# Side-chain replacements in a nanobody directed at a RelE/ParE family toxin

The target is a type II toxin-antitoxin system RelE/ParE family toxin from Actinomycetes.

Target sequence: MSERGARAYRTVLRPEAQSELRKIPRGAALRILAKLTELEADPLGFHTTALVSQADRRRLRVGDYRVVYTIDNGELVVWVVHVGHRSTVYDT

Starting nanobody, numbered sequentially rather than by an antibody scheme: QVQLVESGGGLVQAGGSLRLSCAASGFTSIGAYTGWYRQAPGKQRELVAAIGLLDFTIYADFVEGRFTISRGNAKNTVYLQMNSLSVEDTAVYYCATELLYGGDTSKTYWGQGTQVTVSS

Here is the predicted structure of the unmutated complex.
């Protein structure tokens, strides 16, 4: 179990996150999406932190934007829950 | 080096359907938005639909659920399924890919276009 090597997570955008991404300038949205693909290899990677108020949620920083996501280790899925500007998303 | 080849255009009756295909090469497909723009005579080129990483999709408001963009099993192929076509959909449809350069700059690459003509 612990010796499975690199795990291959699938990152999935929840409907709210998709809607929020559509409101973001296209260049920034593309950079956010590129960073989200990196979570598939390492959901606890650099520039991510656990949210203090919701221990099952994590935050990824991409420039002035923040992405809130959860990890389902049973199904190997990273669920992207929210995307928003740092001024509108809880910043821990 | 970037190459985009469109196919699937043609003449169709109003209410009918067409499926456009775009084969893209010469870049890593994972980092790009790829999609469709259209230009009718005398009008500006406008976005129709695009698909990006994690199958994130964008549709223009005028699509109103009639078109579906998807990625094919051939990794660099993008499809636009167009249903319930009307005369107002008559245009040249261009496949386009947007790549990021140097952080916040981008460049769009265009195919040659495929004509879609909807007759009443």
């Amino acid at each position: 179990m612990s010796e499975r090597g690199a795990r291959a997570y699938r990152t999935v955008l929840r409907p709210e996150a998709q809607s929020e991404l559509r409101k973001i300038p296209r260049g920034a949205a593309l950079r956010i999406l590129a960073k989200l693909t990196e979570l598939e290899a390492d959901p606890l990677g650099f520039h991510t932190t656990a949210l203090v108020s919701q221990a099952d949620r994590r935050r990824l920083r991409v420039g002035d934007y923040r992405v809130v996501y959860t990890i389902d280790n049973g199904e190997l899925v990273v669920w992207v829950v929210h995307v928003g500007h740092r001024s509108t998303v809880y910043d821990t | 080096q970037v190459q985009l080849v469109e196919s699937g255009g043609g003449l169709v009756q109003a209410g009918g359907s067409l499926r456009l295909s775009c084969a893209a090469s010469g870049f890593t497909s994972i980092g790009a938005y790829t999609g469709w723009y259209r230009q009718a005579p005398g009008k500006q080129r406008e976005l129709v639909a695009a698909i990006g990483l994690l199958d994130f999709t964008i549709y223009a408001d005028f699509v109103e659920g009639r078109f579906t963009i998807s990625r094919g099993n051939a990794k660099n192929t993008v499809y636009l399924q167009m249903n319930s076509l009307s005369v107002e959909d008559t245009a040249v449809y261009y496949c386009a890919t947007e790549l990021l350069y140097g952080g916040d700059t981008s460049k769009t690459y265009w195919g040659q276009g495929t004509q879609v003509t909807v007759s009443s």

All structures and outcomes described here are computed predictions, and none has been confirmed by experiment.

## 1. Leu53Trp and Asp104Glu

With Leu53Trp in CDR2 and Asp104Glu in CDR3, predicted affinity falls below that of the starting design. Binder Leu53 originally rests against target Leu33, Ala34 and Thr37, while Asp104 only grazes target Arg31. Tryptophan may be too bulky for that helical surface, but the variant cannot be placed reliably, and neither replacement is kept.

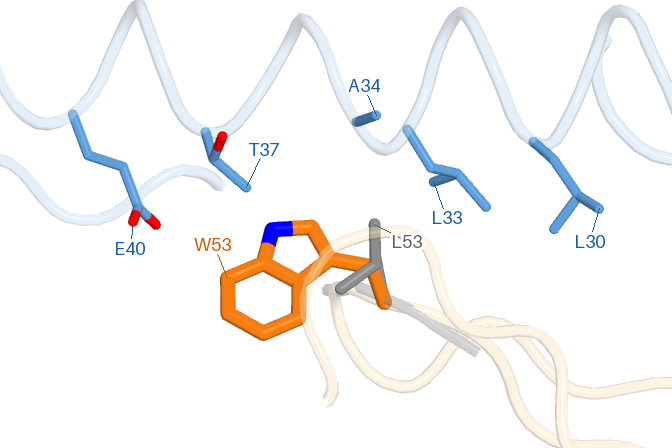
Leu53Trp, with the old side chain in gray, the new one in orange, and target residues including Leu33, Ala34 and Thr37 in blue. Dashes in these pictures mark polar contacts in a single prediction; the description keeps to bonds found in a majority of the models.

## 2. Thr57Asp and Leu100Asp

Combining Thr57Asp in CDR2 with Leu100Asp in CDR3 makes the modelled interaction weaker. In the starting design, Thr57 forms a backbone hydrogen bond with target Arg22, and Leu100 lies against target Leu30 and Arg31. The new contacts are uncertain, although burying a carboxylate beside Leu30 could cost more than the nearby arginines repay.

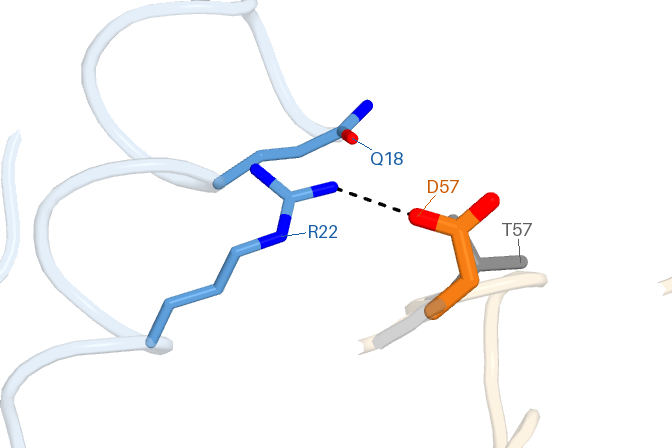
Thr57Asp beside target Gln18 and Arg22.

## 3. Leu54Arg and Phe56Trp

The CDR2 variant carrying Leu54Arg and Phe56Trp is predicted to bind far more weakly than the start. Binder Leu54 sits among target Thr11, Leu13, Leu33, Leu36 and Thr37, and Phe56 meets target Leu13, Gln18, Leu21, Arg22 and Leu33. No dependable arrangement emerges for the variant. This leucine-rich patch plausibly resists a buried charge, a larger ring, or both.

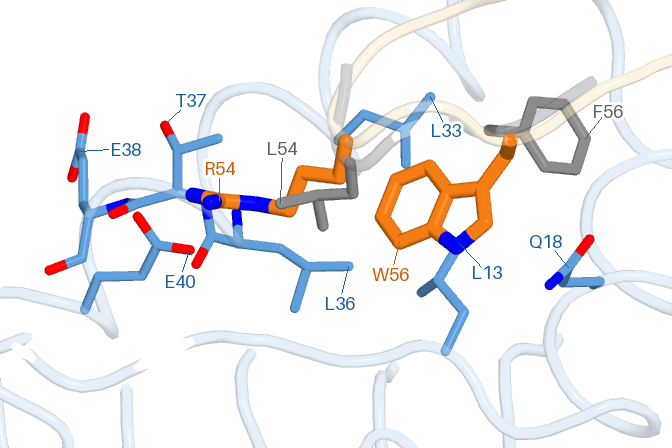
Leu54Arg and Phe56Trp overlaid on the earlier design's pose, near target Leu13, Gln18, Leu33 and Leu36.

## 4. Thr57Asp and Asp104Gly

Predicted binding is greatly reduced by Thr57Asp together with Asp104Gly. The original residues provide the backbone bond to target Arg22 and a glancing contact with target Arg31, and their successors cannot be located with confidence. Glycine might loosen CDR3, and Asp57 is shared with variant 2, but such modest contacts do not explain so large a loss.

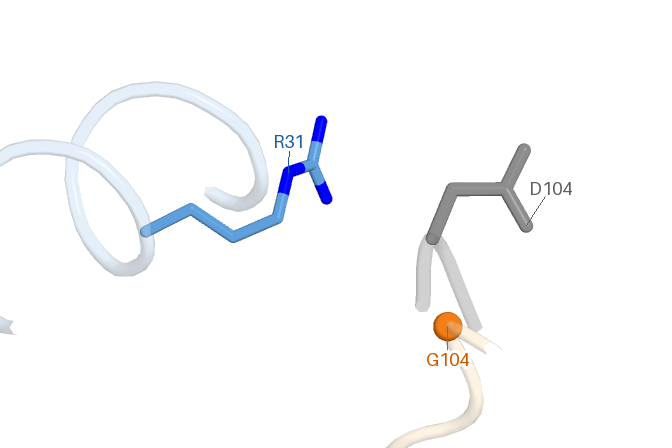
Asp104Gly and target Arg31, with the variant superimposed on the earlier design's pose.

## 5. Thr57Gln and Asp104Thr

Thr57Gln with Asp104Thr leaves predicted binding essentially unchanged. Gln57 retains the backbone hydrogen bond to target Arg22, an interaction that need not depend on a particular side chain. Thr104 brushes target Arg31 as aspartate does, although binder Gly103 loses its backbone bond to that arginine. The starting design remains the best design so far.

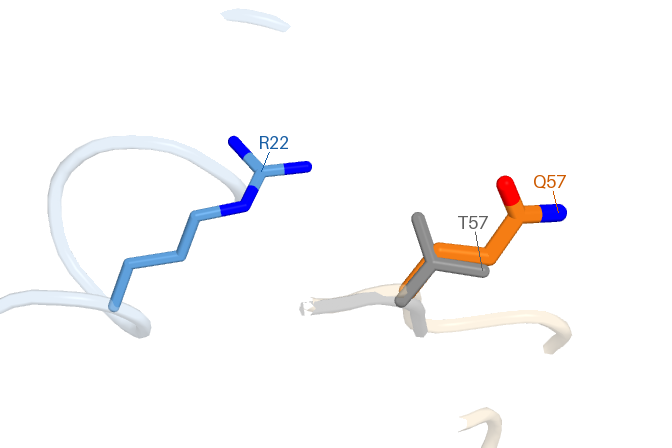
Thr57Gln next to target Arg22.

## 6. Leu53Trp and Glu98Tyr

Predicted affinity falls sharply when Leu53Trp is paired with Glu98Tyr in CDR3. In the starting design, Glu98 lies against target Arg26 and forms a salt bridge with it, which neutral tyrosine cannot reproduce. That loss may compound crowding by Trp53 near target Ala34 and Thr37, though the variant's geometry is unresolved.

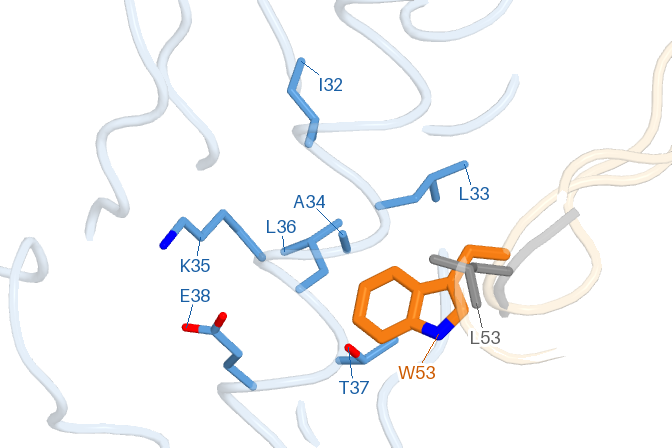
Leu53Trp laid onto the earlier design's pose, beside target Leu33, Ala34 and Thr37.

## 7. Phe56Gln and Gly103Asn

The variant with Phe56Gln and Gly103Asn is far inferior to the start by the score. Polar glutamine removes the ring that covers target Leu13, Leu21 and Leu33. Asparagine may also restrict the CDR3 conformation that lets Gly103 make its backbone bond to target Arg31. Without a trustworthy model of the complex, either explanation remains possible.

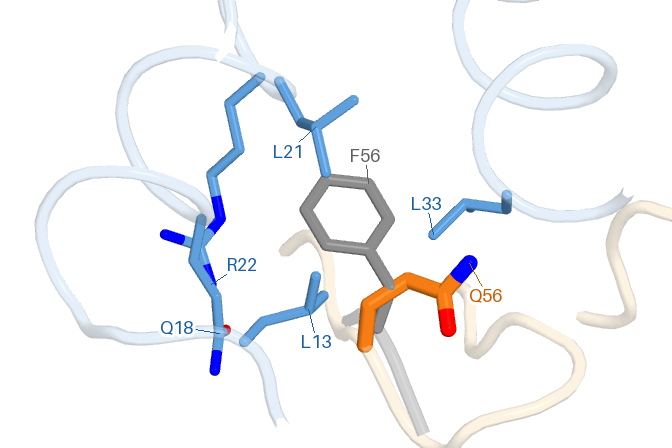
Phe56Gln superimposed on the earlier design's pose, among target Leu13, Gln18, Leu21, Arg22 and Leu33.

## 8. Leu53Ser and Leu99Arg

Under Leu53Ser and Leu99Arg, the modelled interaction gets weaker. Serine offers less nonpolar surface than leucine to target Leu33, Ala34 and Thr37. Binder Leu99, in CDR3, has no consistent contact with the target, so arginine there might act through loop shape or charge. Where either new side chain settles is unclear.

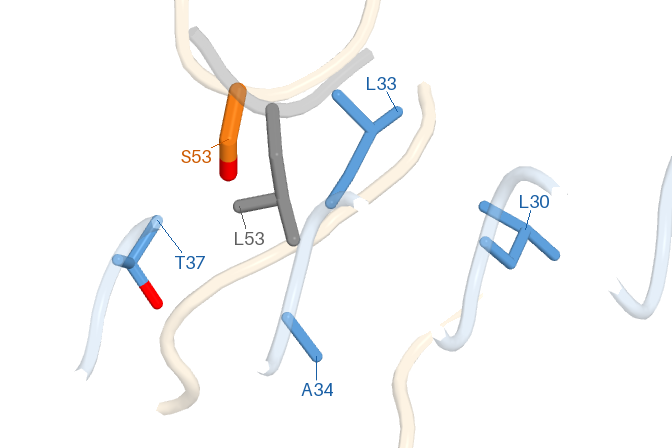
Leu53Ser facing target Leu30, Leu33, Ala34 and Thr37.

## 9. Leu54Val and Phe56Trp

Leu54Val and Phe56Trp together cause a large fall in predicted affinity. Both original residues contact target Leu13 and Leu33, and the variant has no well-defined binding mode. Unlike variant 3, this pair adds no charge, which suggests that the patch demands a particular shape as well as hydrophobicity. Valine may be too short, or the shared tryptophan too large.

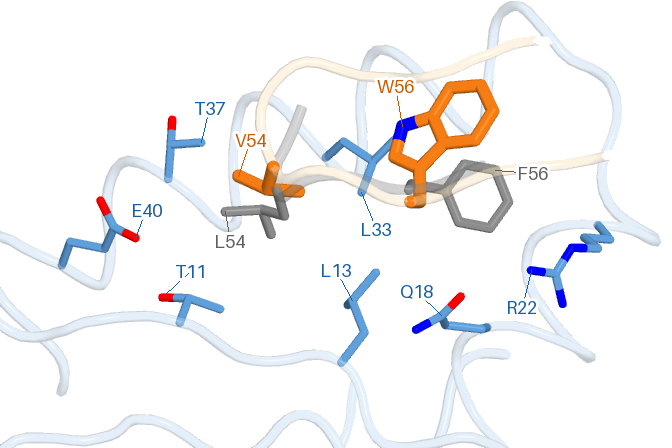
Leu54Val and Phe56Trp overlaid on the earlier design's pose, with target Thr11, Leu13, Arg22 and Leu33.

## 10. Leu53Ile and Leu100Ser

A nanobody bearing Leu53Ile and Leu100Ser is predicted to bind much more weakly than the start. Isoleucine keeps a nonpolar group where leucine meets target Leu33, Ala34 and Thr37, whereas serine gives up most of the bulk lying against target Leu30 and Arg31. Serine is the more drastic change, but the uncertain structure cannot separate their effects.

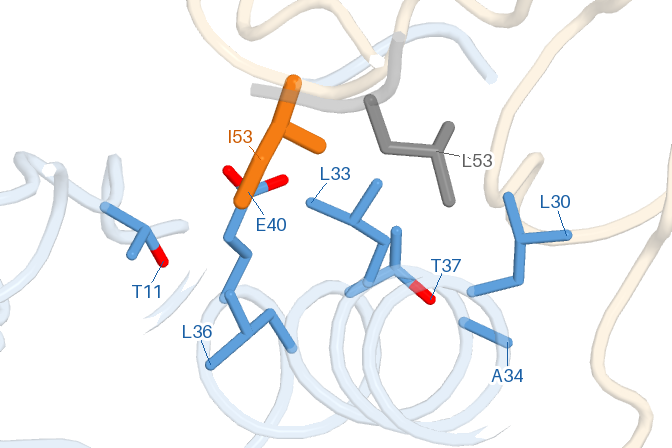
Leu53Ile near target Leu30, Leu33, Ala34 and Thr37.

## 11. Leu53Val and Gly103Ile

With Leu53Val and Gly103Ile, predicted binding is strongly reduced. Valine shortens the side chain that reaches target Leu33, Ala34 and Thr37. Isoleucine allows far fewer backbone conformations than glycine and could disrupt the bond to target Arg31. Both readings rest on the starting contacts, since the variant is not convincingly positioned.

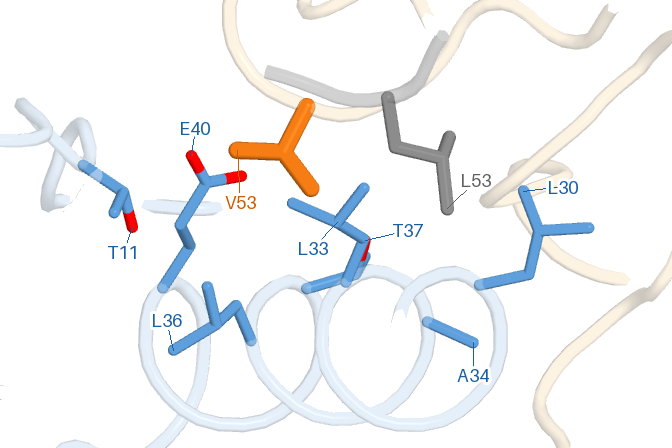
Leu53Val with target residues including Leu33, Ala34, Leu36 and Thr37.

## 12. Thr57Val and Glu98Asp

Thr57Val plus Glu98Asp is inferior by the score, so the start is still the best design so far. Valine removes the hydroxyl from the residue whose backbone bond engages target Arg22. Aspartate preserves the charge of Glu98 but may be too short to bridge well to target Arg26. The modelled complex is too doubtful to settle this.

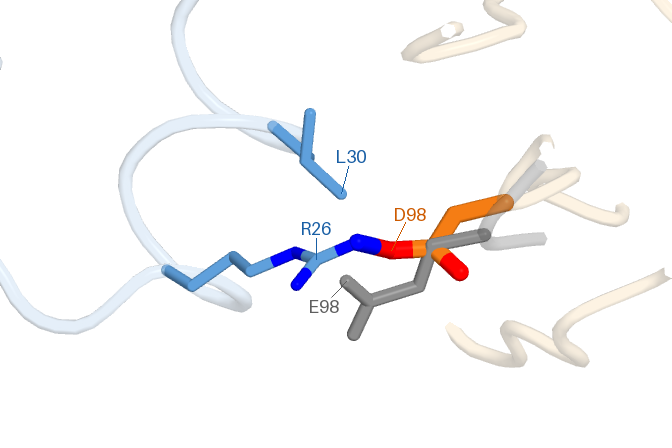
Glu98Asp beside target Arg26 and Leu30.

## 13. Tyr33Phe and Leu100Trp

Predicted affinity rises with Tyr33Phe in CDR1 and Leu100Trp in CDR3. Binder Tyr33 contacts target Arg26, Leu30 and Leu33, and phenylalanine keeps the first two of these partners. At position 100, tryptophan stays on target Leu30 and exchanges Arg31 for Gly27. Because glycine leaves the helix surface open, a broad indole may fit well there, although removing the tyrosine hydroxyl could also contribute. Both replacements are carried forward.

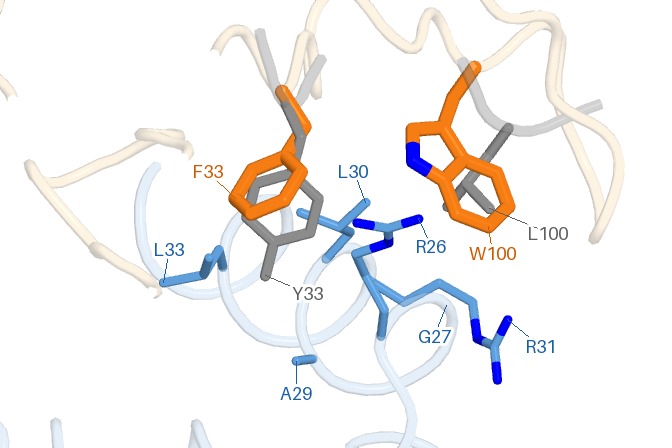
Tyr33Phe and Leu100Trp around target Arg26, Gly27, Leu30 and Arg31.

## 14. Phe33Leu and Leu53Ile

Adding Phe33Leu and Leu53Ile to variant 13 makes the modelled interaction stronger. Binder Leu33 keeps contact with target Arg26 but loses Leu30, while Ile53 retains target Leu33 and gives up Ala34 and Thr37. These narrower contacts do not explain the gain. The result does hint that Leu100Ser is the greater liability in variant 10, though the backgrounds differ. This variant becomes the best design so far.

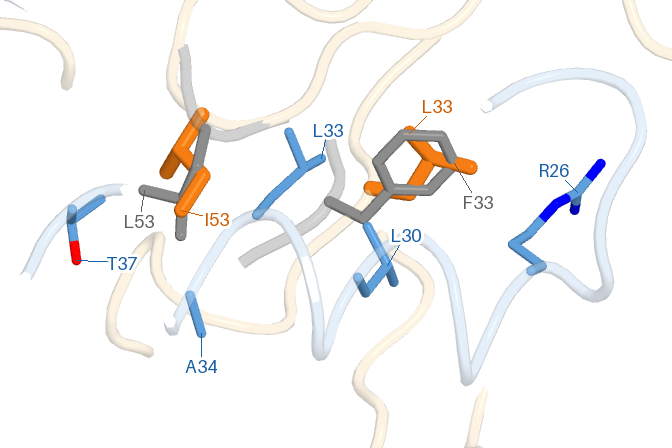
Phe33Leu and Leu53Ile with target Arg26, Leu30, Leu33, Ala34 and Thr37.

## 15. Ile58Glu and Glu98Asp

Relative to variant 14, Ile58Glu with Glu98Asp is predicted to bind far more weakly. Ile58, in CDR2, only skims target Arg22 and Arg26, whereas Glu98 holds the salt bridge to Arg26. No reliable complex results, despite the added negative charge near these arginines. As in variant 12, the shorter reach of Asp98 is a plausible but unisolated cause, and the pair is discarded.

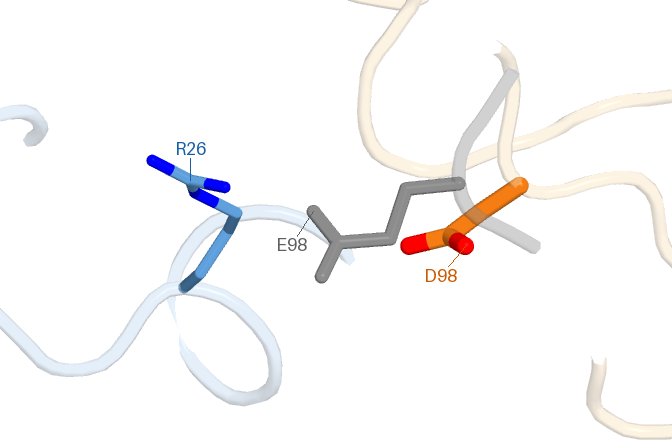
Glu98Asp and target Arg26, with the variant laid onto the earlier design's pose.

## 16. Leu33Ile and Ile53Pro

The binder replacements Leu33Ile and Ile53Pro reduce predicted binding compared with variant 14. Binder residue 33 shifts from target Arg26 to Leu30, and Pro53 touches target Leu30 as well as Leu33. Losing the Arg26 contact or constraining CDR2 with proline may outweigh the new packing. Neither replacement is retained.

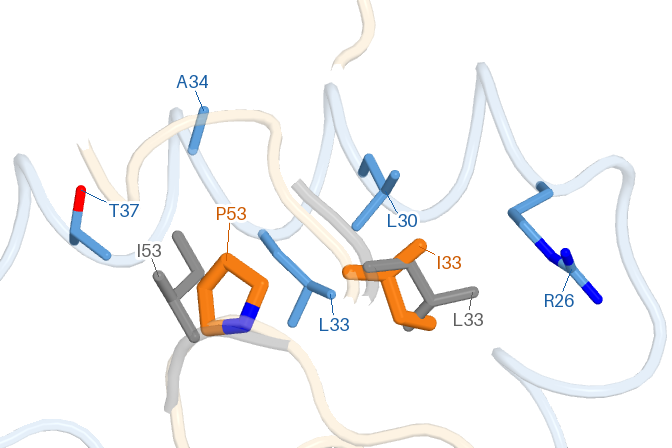
Binder Leu33Ile and Ile53Pro near target Arg26, Leu30 and Leu33.

## The final design and the target's preferences

Variant 14 is the best design overall and is far superior to the start by the score. It differs by Tyr33Leu, Leu53Ile and Leu100Trp, and its interface is predicted with confidence.

Final sequence: QVQLVESGGGLVQAGGSLRLSCAASGFTSIGALTGWYRQAPGKQRELVAAIGILDFTIYADFVEGRFTISRGNAKNTVYLQMNSLSVEDTAVYYCATELWYGGDTSKTYWGQGTQVTVSS

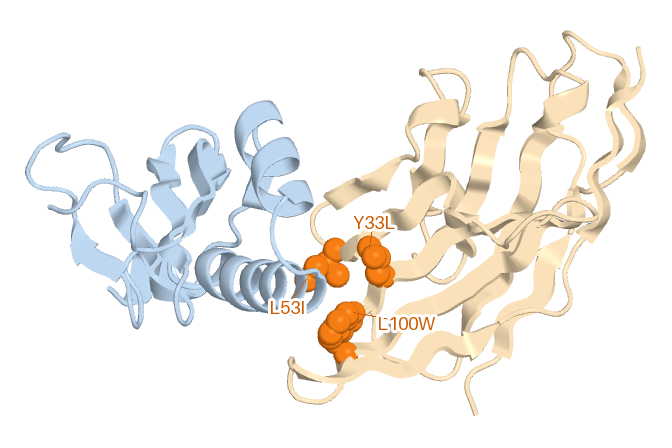
The whole final complex, with the target in pale blue, the binder in pale orange, and side chains that differ from the start as orange spheres.

Since every variant changes two residues, preferences at single positions are inferences. The predictions favor a closely fitted hydrophobic CDR2, with Leu54 against target Thr11, Leu33, Leu36 and Thr37, Phe56 against target Leu21, Arg22 and Leu33, and a medium aliphatic residue such as Ile53 on target Leu33. In CDR1, binder Ile30 meets target Ala34, and leucine at binder position 33 rests on target Arg26. In CDR3, a large nonpolar side chain is favored at position 100, where tryptophan covers target Arg26, Gly27 and Leu30.

Polar contacts complete the modelled interface. Binder Glu98 forms a salt bridge with target Arg26, and Asp104 forms one with target Arg31. Binder Asp55 and Thr57 make backbone hydrogen bonds to target Gln18, and Thr57 also bonds to target Arg22. Positions 57 and 104 show some latitude, accepting glutamine and threonine together in the starting background.

The predictions therefore favor keeping Leu54, Phe56, the full reach of Glu98 and a flexible Gly103. They disfavor variants with tryptophan, serine, valine or proline at position 53, small polar residues at position 100, or extra acidic residues at positions 57 and 58, even with target arginines close by.